Target, the bacterial ribosomal silencing factor RsfS: MTKPKKTSAKAVAAAKTAKLTRRLLPPALKAAIEASLNKKAEDVVVLDLRAAVTFTEFFLIMTGLNVRQTGALAEAIEHDLKAMNLRPIGMEGAARGEWILMDYGWFIVHIFSPASRDYYALERLWSDAPSLMV

Starting design, a 74-residue minibinder: MDKKEQAKRLLEFIERELKSPGMIKIIEAFQELMDSPSPKLIEKAEELIEEFKKDIPESALYVFFIVLSILKEE

Backbone model:
């Protein structure tokens, strides 16, 4: 059963005037960002997709320099979010490590190698979405 | 980058990572749609996604919806 996706009129009105800031992000996203930075993730970006799509609310996108680091990033995020009683609904790509997708429902973590980030160009699909470069 | 090429690359990711009979049928429907875009083929792809969604990890469904979004923008 899919989770209902709701955007209240109040939240939509606030989003018109607000900028995406790290301090105001939900705690799980902040924890994932912190875990990523502790493992030296590069080019960490949050995309706010609430106005653009219905299948999730945020993308957290980052680069690991090689497949060892992309794997380490996924493990660190999973470990720290598990301490918050949050587990991924699904995870794809961990074995190859070129693009790891960690689905937490209302946000999705994307970990790319540098070449894979350019190859898939995923974030270009939503270049107009509010973003935060961490 | 060309939207069809981006869709092709996203499908390659899913094909490498996940294999099931339902996934294969959905990928084939998307390949047909990319070759000959039409509202009928969009509907076919959507119906196949709904038919096999229990056999597909929810995380993979997001990639299919991304691809479908790309192909509908034409």
């Amino acid at each position: 059963m899919t989770k209902p996706k709701k955007t209240s009129a109040k939240a939509v009105a606030a989003a018109k005037t607000a900028k995406l800031t790290r301090r105001l992000l939900p705690p799980a996203l902040k924890a994932a960002i912190e875990a990523s930075l502790n493992k030296k993730a590069e080019d960490v970006v949050v995309l706010d997709l609430r106005a653009a799509v219905t299948f999730t609310e945020f993308f957290l996108i980052m680069t690991g320099l090689n497949v060892r680091q992309t794997g380490a990033l996924a493990e660190a995020i999973e470990h720290d979010l598990k301490a918050m009683n949050l587990r991924p609904i699904g995870m794809e790509g961990a074995a190859r490590g070129e693009w790891i997708l960690m689905d937490y429902g209302w946000f999705i973590v994307h970990i790319f190698s540098p070449a894979s980030r350019d190859y898939y160009a995923l974030e270009r699909l939503w270049s107009d979405a509010p973003s935060l470069m961490v | 980058m060309d939207k069809k090429e981006q869709a092709k690359r996203l499908l390659e990711f899913i094909e490498r990572e996940l294999k099931s009979p339902g996934m294969i049928k959905i990928i084939e429907a998307f390949q047909e749609l990319m070759d000959s875009p039409s509202p009928k083929l969009i509907e076919k792809a959507e119906e196949l996604i709904e038919e096999f969604k229990k056999d597909i990890p929810e995380s993979a469904l997001y990639v299919f919806f991304i691809v479908l979004s790309i192909l509908k923008e034409e």

The site on RsfS combines strand residues (Glu92, Trp99, Asp103, Ile108), helical residues (Tyr119, Tyr120, Leu125) and loop residues (Phe55, Arg96, Trp126). Helix 1 of the binder lies against target Trp99 and the two tyrosines, while helix 4 spans the surface from target Glu92 to Phe55 and Trp126. All structures and outcomes described here are computational predictions, and none has been verified experimentally. Each mutant is made from, and compared with, the best binder so far, termed the baseline.

The first mutant combines Arg9 to Trp with Ser59 to Lys and scores below the starting design. In the baseline, Arg9 in helix 1 hydrogen-bonds to the backbone of target Tyr119 and rests against Tyr119 and Tyr120, while Ser59 in helix 4 hydrogen-bonds to target Glu92. Both bonds may be lost, but the mutant cannot be placed reliably on the target.

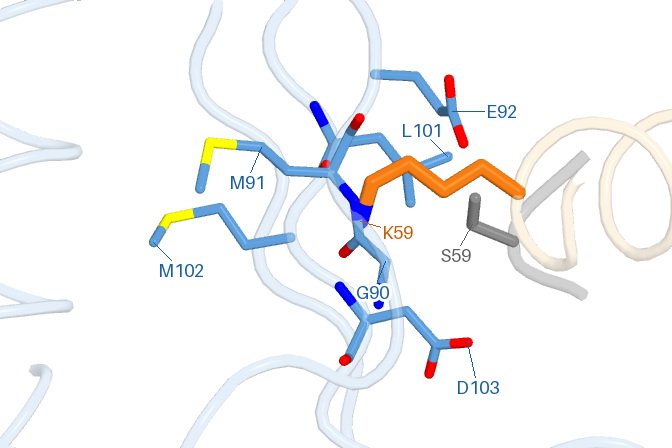
Ser59 to Lys, overlaid on the baseline pose near target Glu92 and Asp103, with the old side chain gray, the new one orange and target residues blue. These views use one predicted model apiece and draw its polar contacts as dashes; the text counts only contacts that most of the models share.

With Phe13 to Gln, Leu18 to Asp and Ile66 to Trp, the modelled interaction gets weaker. Phe13 (helix 1) originally sits against target Glu92, Gly93, Trp99 and Tyr120, Leu18 (a loop) against target Glu92, and Ile66 (helix 4) against target Phe55 and Trp126. No dependable binding mode emerges; lost aromatic packing, repulsion between acids and crowding are all possible causes.

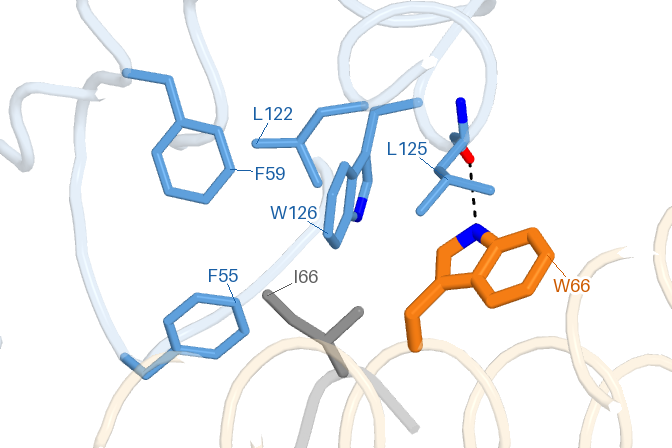
Ile66 to Trp, with target Phe55, Phe59 and Trp126.

Pairing Phe13 to Leu with Glu17 to Gly is predicted to be deleterious, and the binder's placement becomes uncertain. Leucine may cover target Trp99 and Tyr120 less well than a flat ring, and glycine cannot keep the salt bridge from loop residue Glu17 to target Arg96. The two effects cannot be separated.

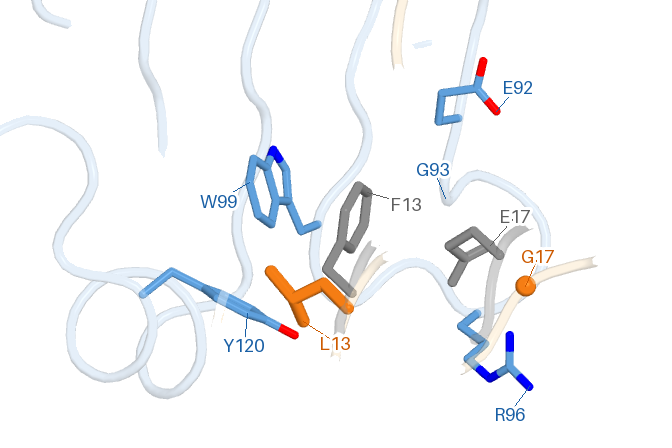
Phe13 to Leu and Glu17 to Gly, overlaid on the baseline pose near target Arg96, Trp99 and Tyr120.

When Arg9 to Trp accompanies Leu10 to Tyr, the modelled interface deteriorates. The original residues meet target Tyr119 and Tyr120 (Arg9) and target Trp99 (Leu10). Two bulky rings may fit poorly on this already aromatic surface, although there is no reliable complex to confirm it.

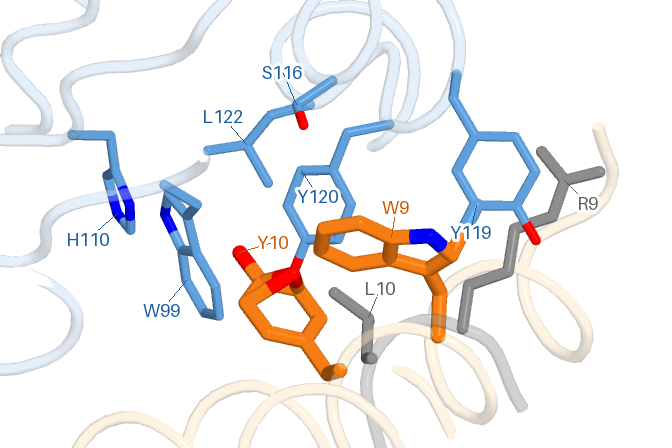
Arg9 to Trp and Leu10 to Tyr, with target Trp99, Tyr119 and Tyr120.

The mutant carrying Arg9 to Tyr and Tyr62 to Ser scores below the baseline and has no well-defined orientation. Serine is probably too short to reach from helix 4 to target Phe55, Asp103 and Ile108 as Tyr62 does, but removal of the arginine could equally be responsible.

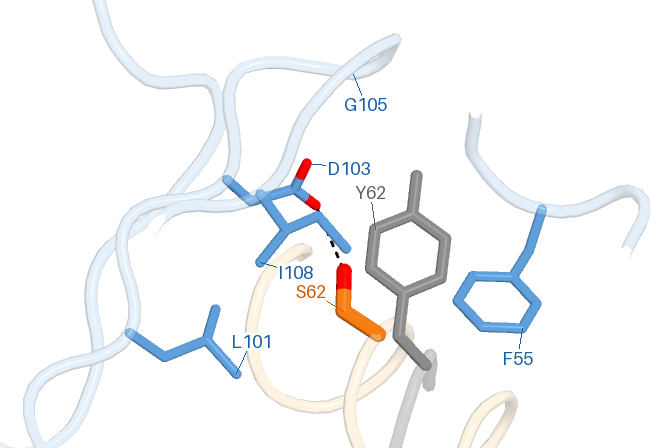
Tyr62 to Ser, with target Phe55, Asp103 and Ile108.

Glu58 to Leu, in helix 4, is predicted to be neutral and is not retained. Leucine rests on target Ile89 as glutamate does, and binder Phe65 gains a contact with target Phe55. A more hydrophobic side chain here appears to offer no net advantage.

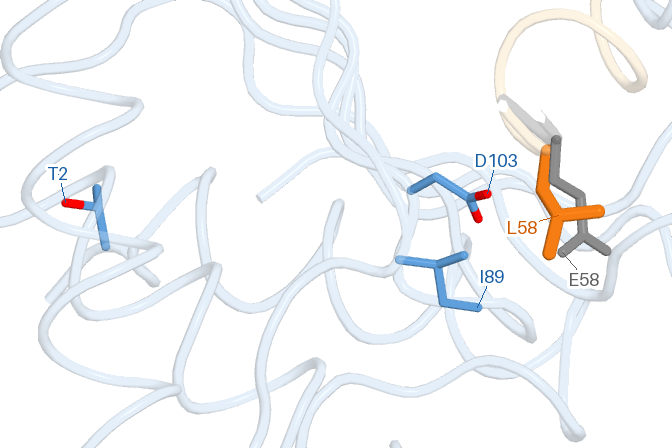
Glu58 to Leu, beside target Ile89 and Asp103.

Val63 to Thr with Ile66 to Leu, both in helix 4, makes the modelled interaction weaker. In the baseline, Val63 only brushes target Leu101, while Ile66 lies against target Phe55 and Trp126. The mutant's position is uncertain, but this hydrophobic patch may be sensitive to added polarity or altered branching.

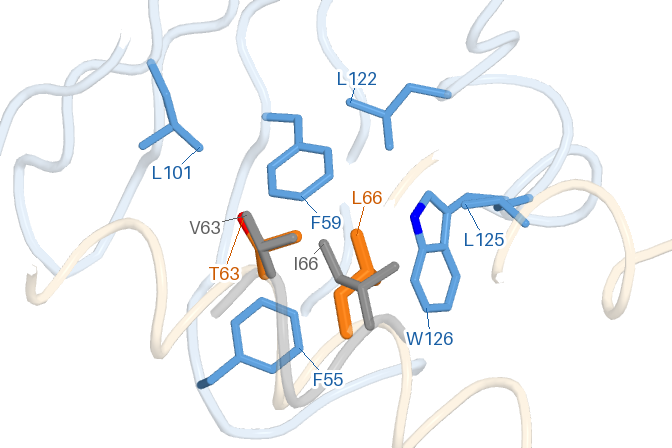
Ile66 to Leu and Val63 to Thr, with target Phe55, Leu101 and Trp126.

With Glu17 to Gln and Ala60 to Lys, the modelled interface improves, and this mutant becomes the baseline. Ala60 in helix 4 only grazes target Glu92, whereas lysine lies along it and forms a salt bridge. Gln17 gives up the bridge to target Arg96. Elsewhere in the binder, Tyr62 gains a hydrogen bond to the backbone of target Phe55, Phe65 contacts the same residue, and Leu18 leaves target Glu92. The new charge pair is a plausible source of the gain, though neither mutation is tested alone.

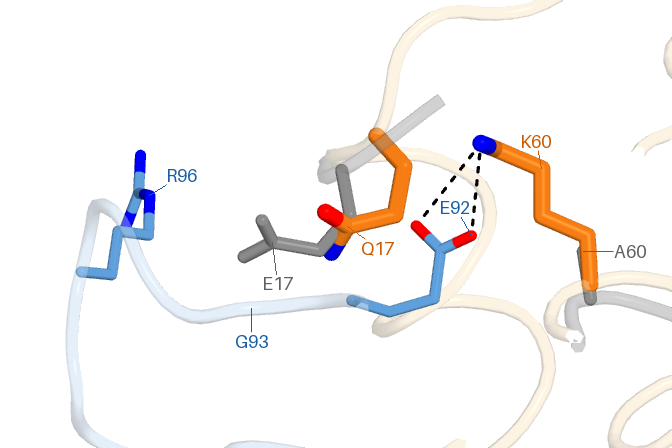
Glu17 to Gln and Ala60 to Lys, with target Glu92, Gly93 and Arg96.

The single mutant Arg16 to Leu scores below the new baseline. Arg16 in helix 1 lies against target Arg96, despite their like charges, and hydrogen-bonds to target Tyr120. Leucine keeps only the Arg96 contact, and binder Glu58 and Ile66 lose touch with target Ile89 and Phe55, respectively. These losses seem to outweigh any relief from repulsion.

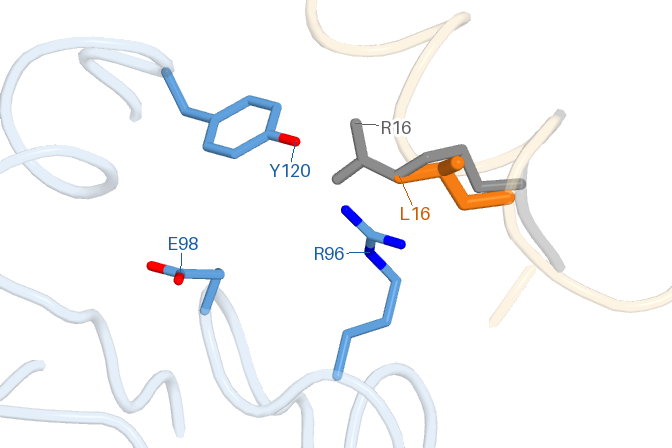
Arg16 to Leu, with target Arg96, Glu98 and Tyr120.

Combining Gln17 to Tyr, Leu61 to Ile and Phe65 to Trp is predicted to be strongly deleterious. Beforehand, Gln17 skims target Glu92 and Gly93, Leu61 makes no lasting contact, and Phe65 rests on target Phe55. The larger rings may be hard to accommodate, but without a trustworthy complex the cause remains open.

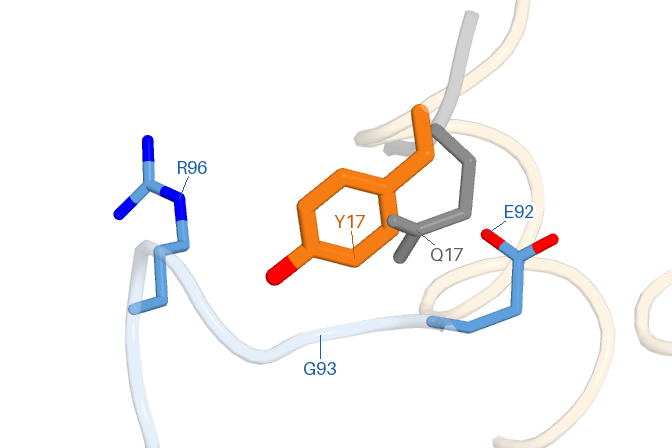
Gln17 to Tyr, near target Glu92, Gly93 and Arg96.

Phe65 to Leu alone is predicted to be beneficial and is carried forward. This helix 4 position still touches target Phe55, while binder Glu58 loses its contact with target Ile89. A ring is apparently unnecessary here, although the contacts do not explain the gain.

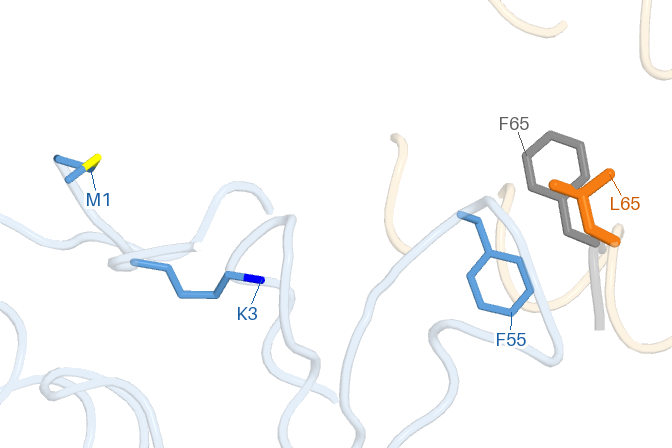
Phe65 to Leu, with target Met1, Lys3 and Phe55.

With Arg9 to Gln, the modelled interaction gets much weaker, and no reliable binding mode remains. Glutamine, shorter and uncharged, probably cannot reproduce both the hydrogen bond to the backbone of target Tyr119 and the packing along Tyr119 and Tyr120. This isolated mutation suggests that losing Arg9 also contributes to the earlier results with tryptophan and tyrosine.

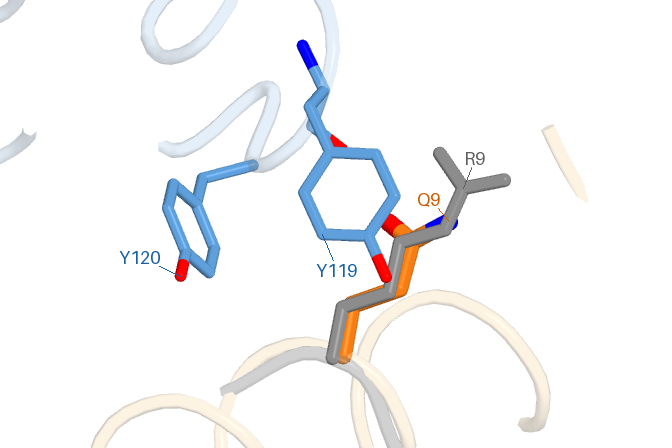
Arg9 to Gln, beside target Tyr119 and Tyr120.

The mutant with Ile42 to Val and Tyr62 to Lys scores above the baseline and replaces it. Lys62 gives up the tyrosine's hydrogen bond to target Phe55, but still lies against Phe55 and Ile108 and adds a salt bridge to target Asp103. Binder Glu58 regains target Ile89, and Ile66 reaches target Leu122. Position 42, in helix 3, has no persistent target contact before or after, so the lysine is the likelier contributor, though it is not isolated.

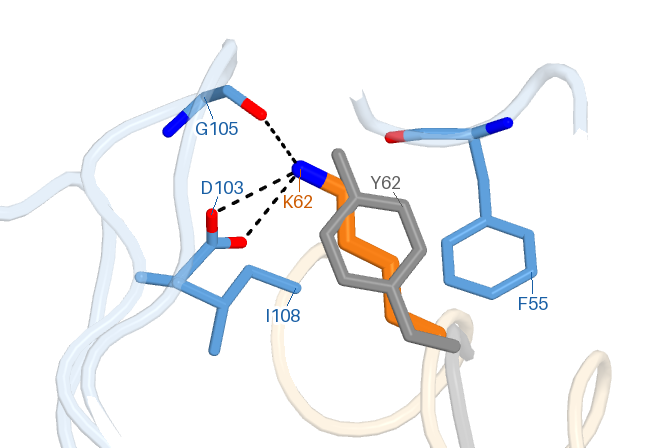
Tyr62 to Lys, with target Phe55, Asp103 and Ile108.

When Phe13 to Leu is paired with Lys60 to Glu, the modelled interface deteriorates sharply and the binder's orientation is undefined. The mutations remove the ring that meets target Trp99 and Tyr120 and put an acid where lysine pairs with target Glu92. Poorer packing and charge repulsion could both contribute.

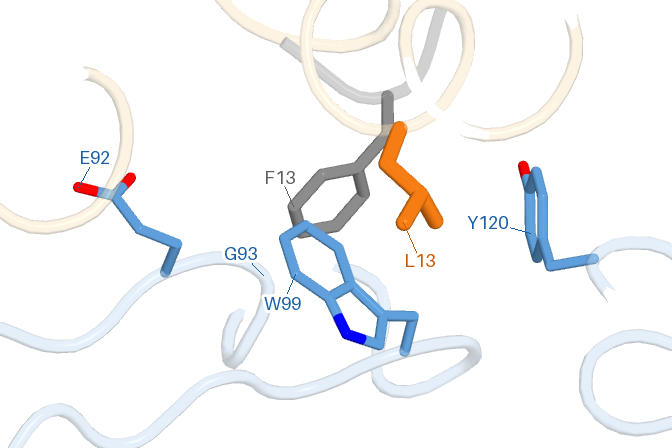
Phe13 to Leu, with target Glu92, Gly93, Trp99 and Tyr120.

With Ile14 to Leu, Glu58 to Ser and Leu65 to Gln, the modelled interaction gets stronger, and all three are retained. Glu58 touches target Ile89 but holds its negative charge near target Asp103. Serine instead hydrogen-bonds to Asp103, as the backbone of binder Ser59 now does too. Gln65 keeps the contact with target Phe55, and position 14 in helix 1 makes no stable target contact either way. Exchanging repulsion for hydrogen bonds plausibly explains the gain, but the mutations are not tested separately.

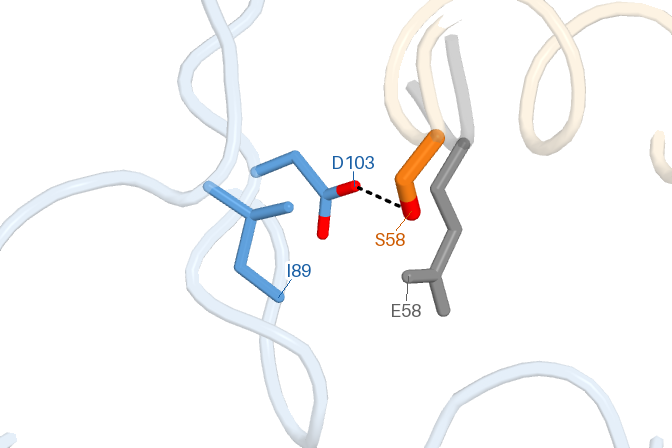
Glu58 to Ser, beside target Ile89 and Asp103.

The combination of Phe13 to Trp, Leu18 to Lys and Leu41 to Asn scores far below the baseline and cannot be positioned with confidence. Neither leucine consistently touches the target in the baseline. Tryptophan may be too large for the space Phe13 fills beside target Trp99 and Tyr120, or the polar replacements in the loop and helix 3 may disturb the binder's fold.

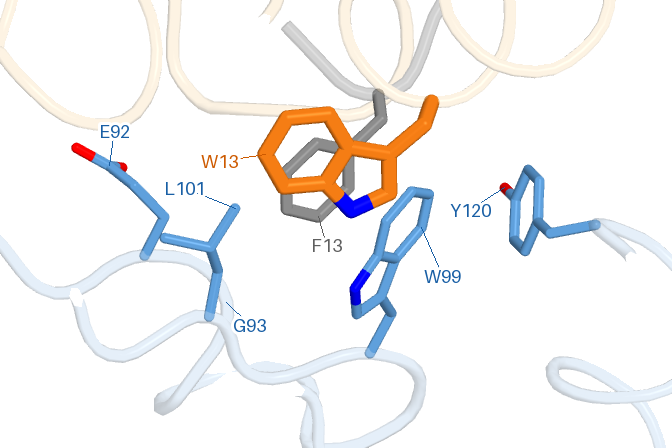
Phe13 to Trp, with target Trp99, Leu101 and Tyr120.

Ile56 to Val with Pro57 to Ala leaves the modelled interface essentially unchanged, and the baseline stands. Neither original loop residue holds a target contact, and Ala57 only grazes target Glu92, consistent with a peripheral role.

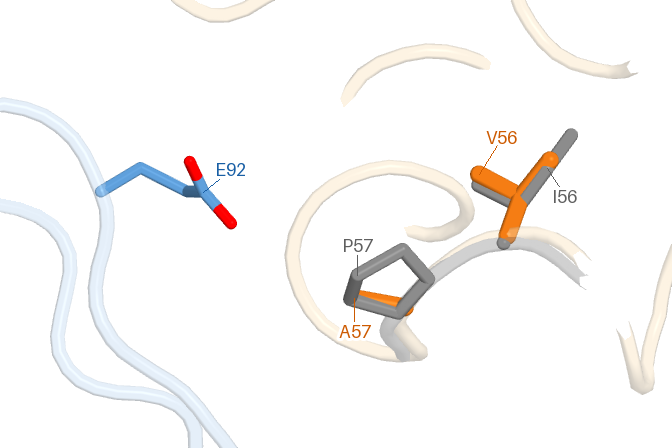
Pro57 to Ala and Ile56 to Val, near target Glu92.

The best design overall carries Ile14 to Leu, Glu17 to Gln, Ile42 to Val, Glu58 to Ser, Ala60 to Lys, Tyr62 to Lys and Phe65 to Gln. It scores far above the starting design, and its interface is predicted with confidence.

Final design: MDKKEQAKRLLEFLERQLKSPGMIKIIEAFQELMDSPSPKLVEKAEELIEEFKKDIPSSKLKVFQIVLSILKEE

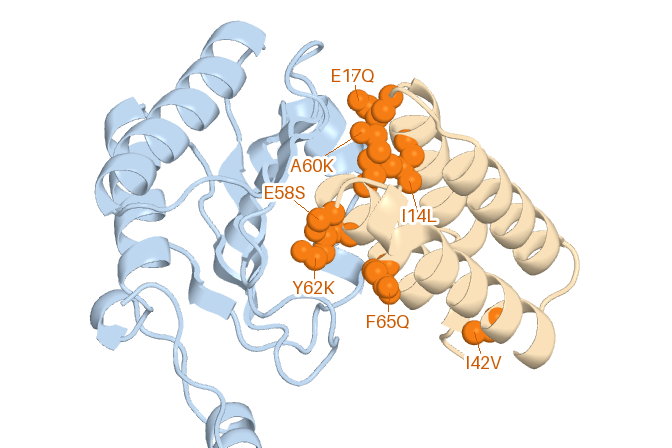
The final complex, with the target pale blue, the binder pale orange and side chains that differ from the start as orange spheres.

Against RsfS, the predictions favor a helix 1 that fits the aromatic surface of target Trp99, Tyr119 and Tyr120. Single mutants support arginine at position 16 and especially at position 9, each supplying both packing and a hydrogen bond. Phenylalanine appears preferred at 13 and leucine at 10, although these are only changed in combination. Binder Gln6 and Glu12 add hydrogen bonds but are untested.

On helix 4, the predictions favor partners for the target acids Glu92 and Asp103: lysines at 60 and 62, and small hydrogen-bonding serines at 58 and 59. Binder Ile66 and the untested Ile70 cover the hydrophobic patch around target Phe55, Leu125 and Trp126, while position 65 accepts leucine or glutamine. The results argue against replacing either arginine, against placing acids at 58 or 60 and, more tentatively, against introducing larger aromatic side chains at 10, 13, 17, 65 or 66.